The target is a Nitrososphaera response regulator with CheY-like receiver, AAA-type ATPase, and DNA-binding domains.

Target sequence, possibly a single domain: MRILVAEDESNILLMYKIFLEGEGHDVITSRDGIECVEQYELWNQKNLPFDVVMMDYRMPKMDGRDAAKRILAIHPGQTIVMITAYSKELEGLFSGIEEIQVLQKPFELDSLLELLKSVYERKRSQPTSSLT

Starting nanobody (VHH), numbered sequentially along the chain: QVQLVESGGGLVQAGDSLRLACAASGITSRLFSMGWFRQAPGKEREYIARIIIRILFEYYADSVKGRYTISRDNAKNTAYLQMNSLKPEDTANYYCAASKLVSLDTKESLFNYWGQGTQVTVSS

Backbone model:
């Protein structure tokens, strides 16, 4: 799959990139919410859309909530994985938004792999919805 | 489950090298990382290094950067800690740890499995 990853901590971003590429995905990285939206727009204009956008909720300049809102305004059906530390203030924040799947930190390797597998399998069953 | 067994500890002199091994057994296919902690007498257990199993990504504590190397033999499910230029301050009980969690956070609570420890004593 083509994956856009947004994470502000450079070692964590590198870890995600290397790991996801090792799983056979094409990965584009961004360091904040503004860069994430800019990369999303750029690659969408090149007709190389992302299958998944993985983003940390807490990022400088623009948080994951605002970045997700902008991305869904561009493409309402975009699959987004929101990576967040649990807190009471965030409870239910993305409830009812089917395109946003929450992955609570710290998460198990199996949870990530199962989530990505489910996204891939759904896209295969929808042959007119993806160019990946 | 996962079992971790450390080996290679002992008594050495300052300036010596030592190689620790940690053999993992059981249901190891779901492990994300293996690593090492140490605990000196009267001190809290501290993070040393980890290796991300599938991609061999190494992550070190600043205190040991340049002197310690972590590596892994995937065929044997074994992680190694090569310790060079040992100092008396490196005297500690060394613990192998493993995690199923996708994280670079060094808190020991994020490591699911622990070995019994192996003693390293460095004399001056």
């Amino acid at each position: 799959m083509r994956i856009l990853v947004a994470e502000d901590e450079s070692n964590i971003l590198l870890m995600y990139k290397i790991f996801l590429e090792g799983e056979g995905h094409d990965v584009i990285t961004s360091r904040d919410g503004i860069e994430c939206v800019e990369q999303y727009e750029l690659w969408n204009q090149k007709n190389l859309p992302f299958d998944v956008v993985m983003m940390d909720y807490r990022m400088p300049k623009m948080d994951g909530r605002d970045a997700a809102k902008r991305i869904l305004a561009i493409h309402p059906g975009q699959t987004i994985v929101m990576i967040t530390a649990y807190s009471k203030e965030l409870e239910g924040l993305f409830s009812g938004i089917e395109e946003i799947q929450v992955l609570q930190k710290p998460f198990e390797l199996d949870s990530l792999l199962e989530l990505l597998k489910s996204v891939y399998e759904r896209k295969r069953s929808q042959p007119t919805s993806s160019l990946t | 489950q996962v079992q971790l067994v450390e080996s290679g500890g002992g008594l050495v002199q300052a300036g010596d090298s030592l190689r620790l091994a940690c053999a993992a057994s059981g249901i190891t296919s779901r492990l994300f990382s293996m690593g090492w902690f140490r605990q000196a007498p009267g001190k809290e257990r501290e993070y040393i290094a980890r290796i991300i199993i599938r991609i061999l990504f190494e992550y070190y504590a600043d205190s040991v950067k340049g002197r310690y190397t972590i590596s892994r033999d995937n065929a044997k499910n074994t992680a190694y800690l090569q310790m060079n230029s040992l100092k008396p301050e490196d005297t500690a009980n060394y613990y192998c740890a493993a995690s199923k969690l996708v994280s670079l956070d060094t808190k020991e609570s994020l490591f699911n499995y622990w070995g019994q420890g192996t003693q390293v004593t460095v004399s001056s």

All structures and effects on binding described here are computed rather than measured, and reflect how a structure prediction model rates each interface.

## Mutant 1: Lys100Arg and Leu101Trp

Two adjacent CDR3 edits, Lys100Arg and Leu101Trp, are together predicted to boost binding. Arg100 keeps the lysine's packing and salt bridge with target Glu108, but loses the backbone hydrogen bond to target Leu109. Trp101 covers the same target loop residues as the leucine: Pro106, Phe107 and Glu108. Elsewhere, binder Arg54 moves from target Phe19 to Leu109. Neither edit can be credited alone, and both enter the baseline.

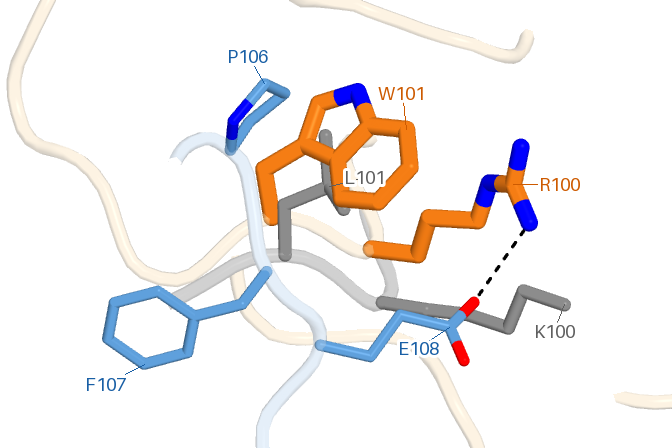
Lys100Arg and Leu101Trp are shown beside target Pro106, Phe107 and Glu108, with old side chains in gray, new ones in orange and target residues in blue. The close-ups each come from a single predicted structure, whose polar contacts are dashed; the text follows the consensus of the predictions, so the two can differ.

## Mutant 2: Arg30His and Tyr59Thr

With Arg30His in CDR1 and Tyr59Thr in CDR2, computed binding is essentially unchanged. His30 gives up the arginine's salt bridge with target Glu108 and only grazes that residue and Asp110. Binder position 59 has marginal contact with target Asn11 as either tyrosine or threonine. Neither original side chain seems essential in this pose, although opposing effects could cancel. The edits are not retained.

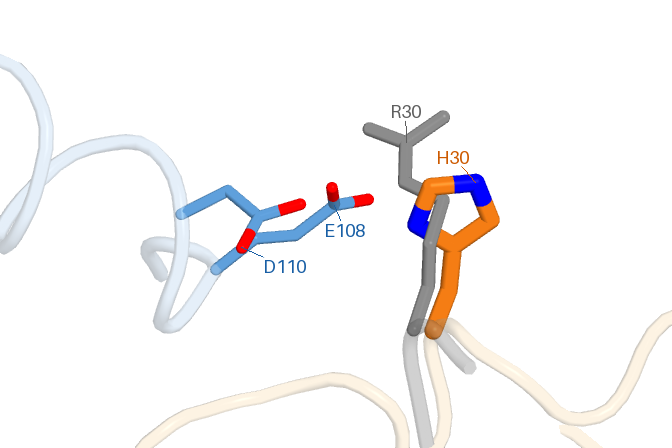
Arg30His is shown near target Glu108 and Asp110.

## Mutant 3: Arg54Ser and Arg100His

The mutant carrying Arg54Ser and Arg100His underperforms in silico. In CDR2, Ser54 rests against target Phe19, whereas the arginine pairs with target Glu23 and contacts Leu109. His100 still touches target Glu108 and recovers the backbone hydrogen bond to Leu109, but forms no salt bridge. Losing two charge pairs plausibly explains the decline, though their shares cannot be separated. Both arginines stay.

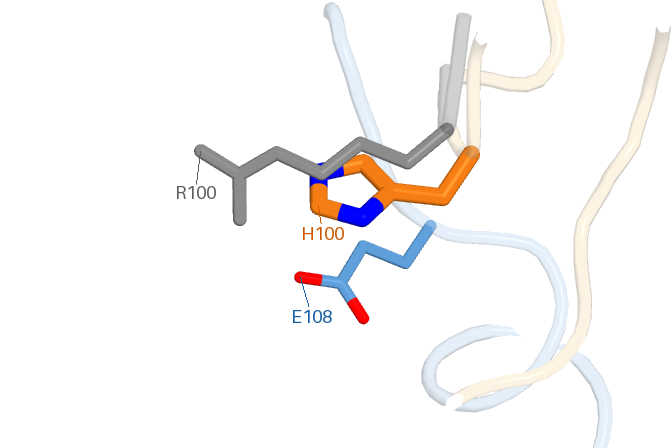
Arg100His is shown beside target Glu108.

## Mutant 4: Arg100Ala

Predicted affinity falls sharply with Arg100Ala alone. Alanine maintains contact with target Glu108, and its backbone hydrogen bonds to target Leu109, but the salt bridge is gone. The recovered hydrogen bond evidently does not compensate, which suggests that this acidic part of the target loop favors a long, positively charged partner. The baseline keeps Arg100.

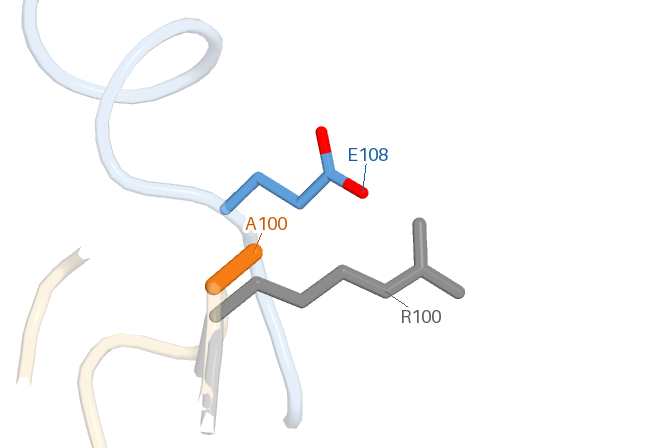
Arg100Ala is shown next to target Glu108.

## Mutant 5: Ile55Phe

The CDR2 edit Ile55Phe is inferior by the score and is dropped. Isoleucine lies against Ile18 on a target helix, and phenylalanine reaches both Ile18 and Phe19. Meanwhile, binder Arg54 loses its contact with target Leu109. The larger ring may disturb the fit of its neighbors, so touching more hydrophobic residues need not improve an interface.

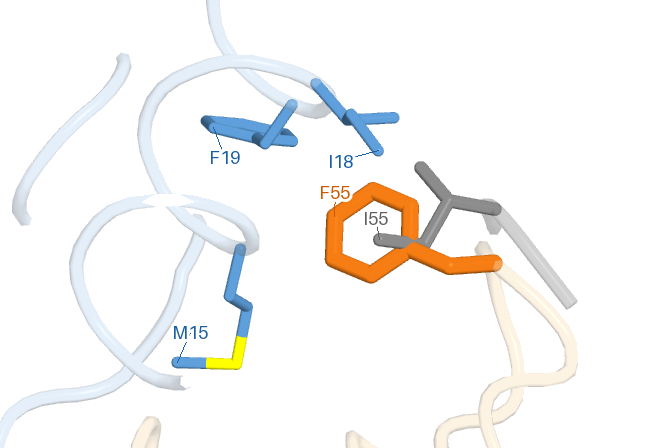
Ile55Phe is shown with target Met15, Ile18 and Phe19.

## Mutant 6: Leu110Phe

Leu110Phe, in CDR3, performs on a par with the baseline in silico. The binder's leucine packs against target Pro106, while phenylalanine only brushes it. An aromatic ring can stack favorably on proline, but no such benefit appears here, and leucine remains.

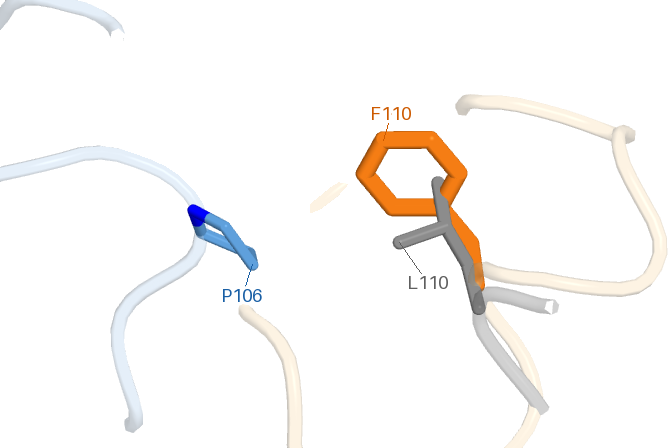
Leu110Phe is shown near target Pro106.

## Mutant 7: Phe57Lys and Trp101Leu

Combining Phe57Lys in CDR2 with the reversion Trp101Leu makes computed binding go up. Phe57 contacts target Leu14, whereas Lys57 lies against the polar target residue Asn11. Leu101 retains target Pro106 and Phe107 but not the tryptophan's contact with Glu108.

The whole pose also shifts. Binder Phe32 gains target Ile12, binder Arg30 gains target Asp110, and binder Ile55 leaves target Ile18. Binder Arg54 settles on target Phe19, giving up its salt bridge with Glu23 and its contact with Leu109. The gain may reflect this rearrangement and cannot be assigned to either edit. Both pass into the new baseline.

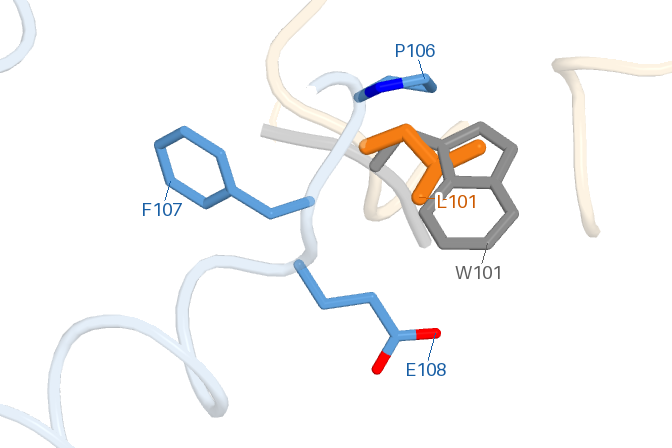
Trp101Leu is shown against target Pro106, Phe107 and Glu108.

## Mutant 8: Ile55Ala

Ile55Ala is predicted to diminish binding. In the shifted pose, isoleucine spans Asn11, Leu14 and Met15 on the target helix, while alanine reaches only Leu14. Lost packing is the likely cost. Since phenylalanine also fares worse, albeit in the earlier pose, a medium-sized aliphatic side chain appears to fit best. Ile55 is kept.

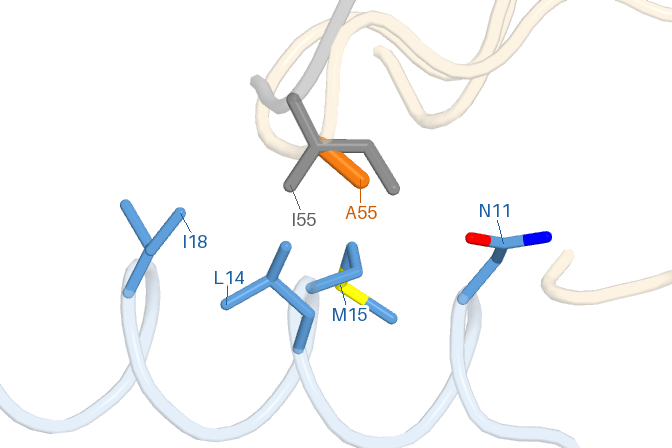
Ile55Ala is shown with target Asn11, Leu14, Met15 and Ile18.

## Mutant 9: Leu31Ile and Phe32Tyr

The conservative CDR1 pair Leu31Ile and Phe32Tyr underperforms in silico and is set aside. Binder position 31 only skims target Leu109 with either side chain. Tyr32 keeps the phenylalanine's contact with target Met15 but loses Ile12. In addition, binder Val102 loses target Ile12 and Tyr16, and binder Tyr59 no longer hydrogen bonds to target Asn11. The added hydroxyl may be poorly accommodated in this hydrophobic cluster, although the mutant does not isolate it.

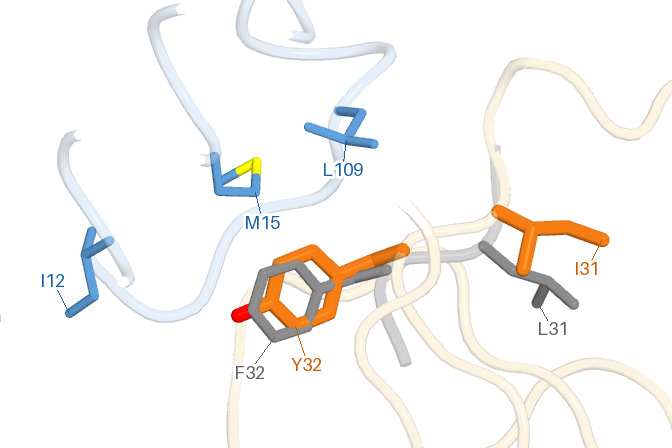
Leu31Ile and Phe32Tyr are shown with target Ile12, Met15 and Leu109.

## Mutant 10: Ser103Pro and Leu110Ser

When CDR3 carries Ser103Pro and Leu110Ser, computed binding goes down steeply. Both original residues lie at the fringe of target Pro106. Pro103 makes closer contact with target Lys105 and Pro106, while Ser110 has no consistent partner. However, binder Val102 and Leu104 both lose target Ile12, and Leu104 also loses target Glu9. Proline's restricted backbone may distort the loop, or Leu110 may help to support it. Neither edit is adopted.

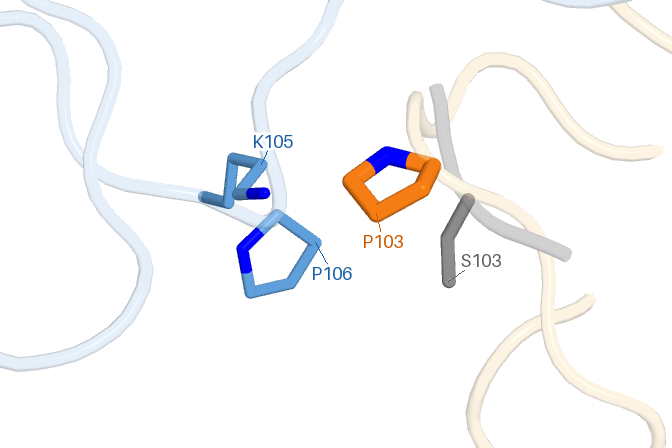
Ser103Pro is shown beside target Lys105 and Pro106.

## Mutant 11: Val102Lys

Val102Lys is far inferior by the score. The valine sits among target Ile12, Met15, Tyr16, Phe107 and Leu109, and forms a backbone hydrogen bond with Phe107, engaging both helix and loop. With lysine, the binder cannot be placed reliably, so its new contacts are unknown. A long, charged side chain is probably incompatible with this hydrophobic pocket. The baseline retains Val102.

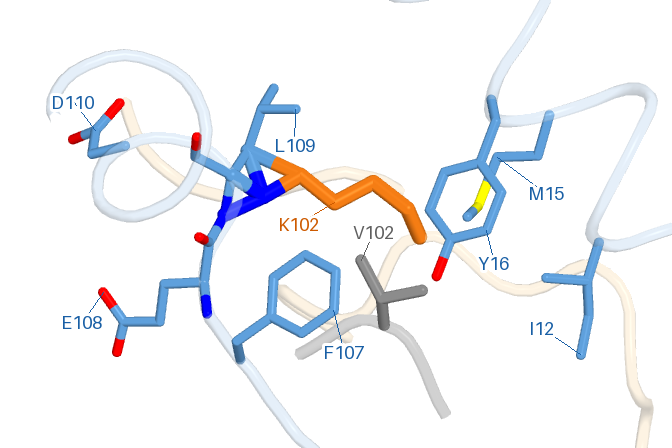
Val102Lys is shown among target residues including Ile12, Met15, Tyr16, Phe107 and Leu109.

## Mutant 12: Ser103Leu

With Ser103Leu, predicted affinity falls. Leucine packs against target Pro106, which serine hardly reaches, so the contacts do not explain the decline. As in the proline-containing mutant, closer contact from position 103 comes with a poorer result. Serine may simply suit the loop's conformation better, and it stays.

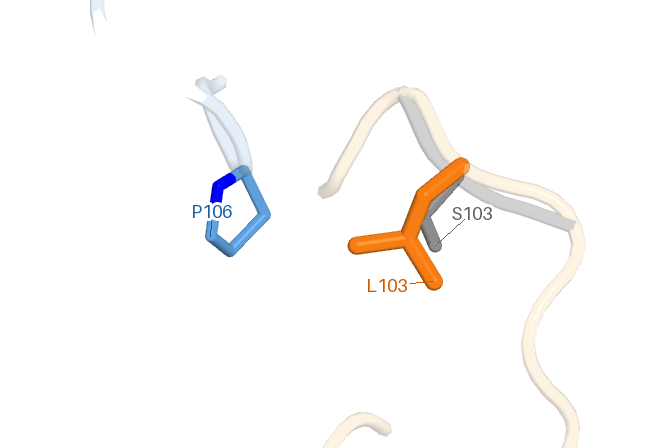
Ser103Leu is shown next to target Pro106.

## Mutant 13: Lys57Glu

The charge reversal Lys57Glu is predicted to diminish binding. Both side chains lie against target Asn11, so no lost contact accounts for the difference. One possibility is longer-range repulsion between glutamate and acidic target residues such as Glu9. Lys57 remains in the baseline.

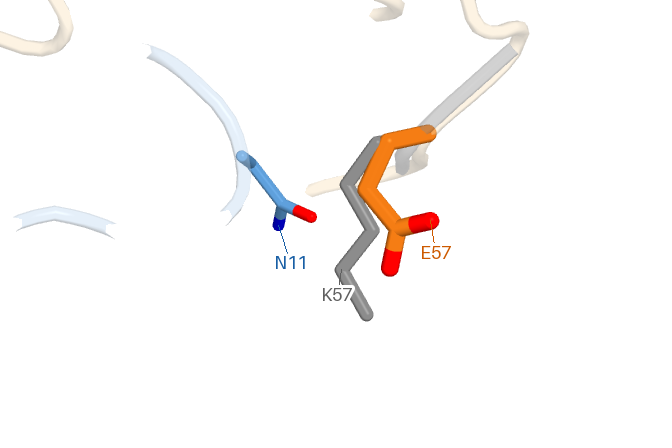
Lys57Glu is shown beside target Asn11.

## Mutant 14: Leu31Asp

Leu31Asp leaves predicted affinity about level. Leucine makes only glancing contact with target Leu109, and aspartate makes none that persists. Binder Arg54 picks up target Ile18, while binder Arg30 stops packing against target Asp110. Tolerance of so different a side chain suggests that position 31 is peripheral. The edit is not carried forward.

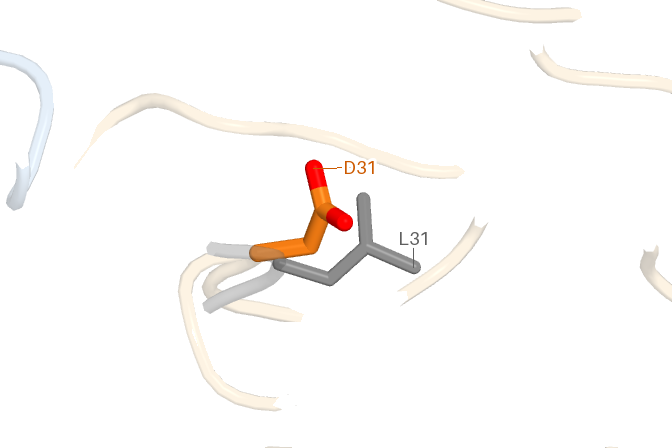
Leu31Asp is shown with no target residue close enough to draw.

## Mutant 15: Arg100Lys and Leu110Phe

The mutant with Arg100Lys and Leu110Phe is comparable by the score, so the baseline stands. Like arginine in this pose, Lys100 forms salt bridges with target Glu108 and Asp110, consistent with charge mattering more than the choice of basic residue. Binder Phe110 sits more closely on target Pro106 than leucine does, and binder Arg30 gains target Leu113, without net benefit.

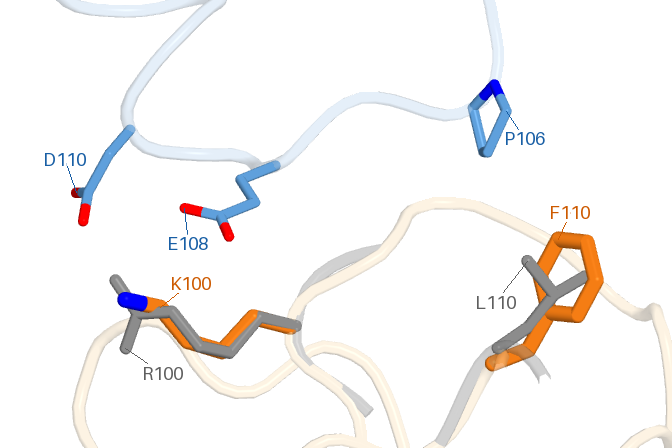
Arg100Lys and Leu110Phe are shown with target Pro106, Glu108 and Asp110.

## Mutant 16: Arg54Ala

Arg54Ala outperforms the baseline in silico and is adopted. The arginine lies on target Phe19 and has lacked its salt bridge since the pose shifted. Alanine only lightly touches target Met15 and Ile18, but other contacts change. Binder Ile55 regains target Ile18, binder Arg30 reaches target Leu113, and binder Arg100 forms the backbone hydrogen bond to target Leu109, although binder Val102 loses target Tyr16. Removing a bulky, unpaired charge from a hydrophobic surface may let the binder seat better.

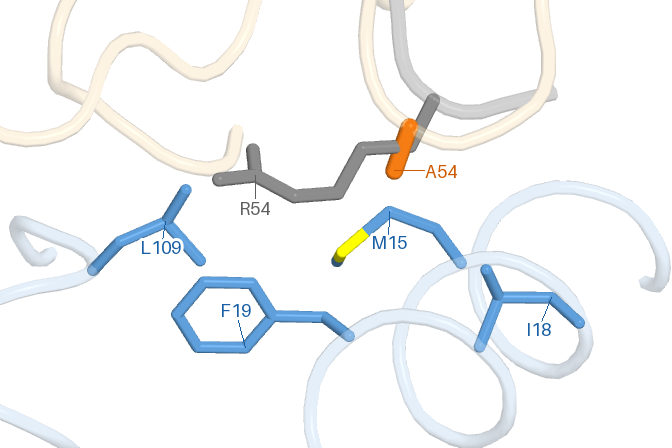
Arg54Ala is shown with target Met15, Ile18, Phe19 and Leu109.

## Final design

Mutant 16 is the best design overall, with predicted binding far above that of the starting nanobody. It differs from the start by Arg54Ala, Phe57Lys and Lys100Arg, and its interface is modelled with confidence.

Final sequence: QVQLVESGGGLVQAGDSLRLACAASGITSRLFSMGWFRQAPGKEREYIARIIIAILKEYYADSVKGRYTISRDNAKNTAYLQMNSLKPEDTANYYCAASRLVSLDTKESLFNYWGQGTQVTVSS

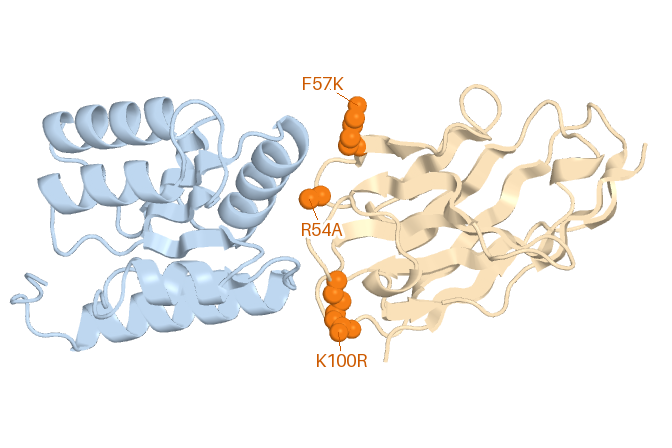
The final complex is shown with the target in pale blue, the binder in pale orange and the side chains that differ from the start as orange spheres.

## What the predictions favor

The predictions favor a hydrophobic center bordered by positive charge. At the center, binder Val102 fits among target Ile12, Met15, Phe107 and Leu109 and hydrogen bonds to the Phe107 backbone. Binder Leu101 covers the target loop from Pro106 to Glu108. Binder Phe32, Ile52, Ile55 and Leu104 supply nonpolar packing along the target helix from Asn11 to Ile18, with isoleucine preferred at position 55 over alanine or phenylalanine.

At the border, binder position 100 calls for arginine or lysine to pair with target Glu108. Binder position 57 favors lysine over glutamate beside target Asn11, to which binder Tyr59 also hydrogen bonds. Binder Arg30 pairs with target Glu23 and Asp110, though neither it nor Tyr59 is tested in the final pose. In that pose, a small residue is favored over arginine at binder position 54.

The predictions argue most strongly against placing lysine at binder position 102 or removing the basic side chain at 100. They also disfavor leucine at 103 and the pairs Leu31Ile with Phe32Tyr and Ser103Pro with Leu110Ser. Additional contacts at the edge appear to be worth less than preserving the central packing.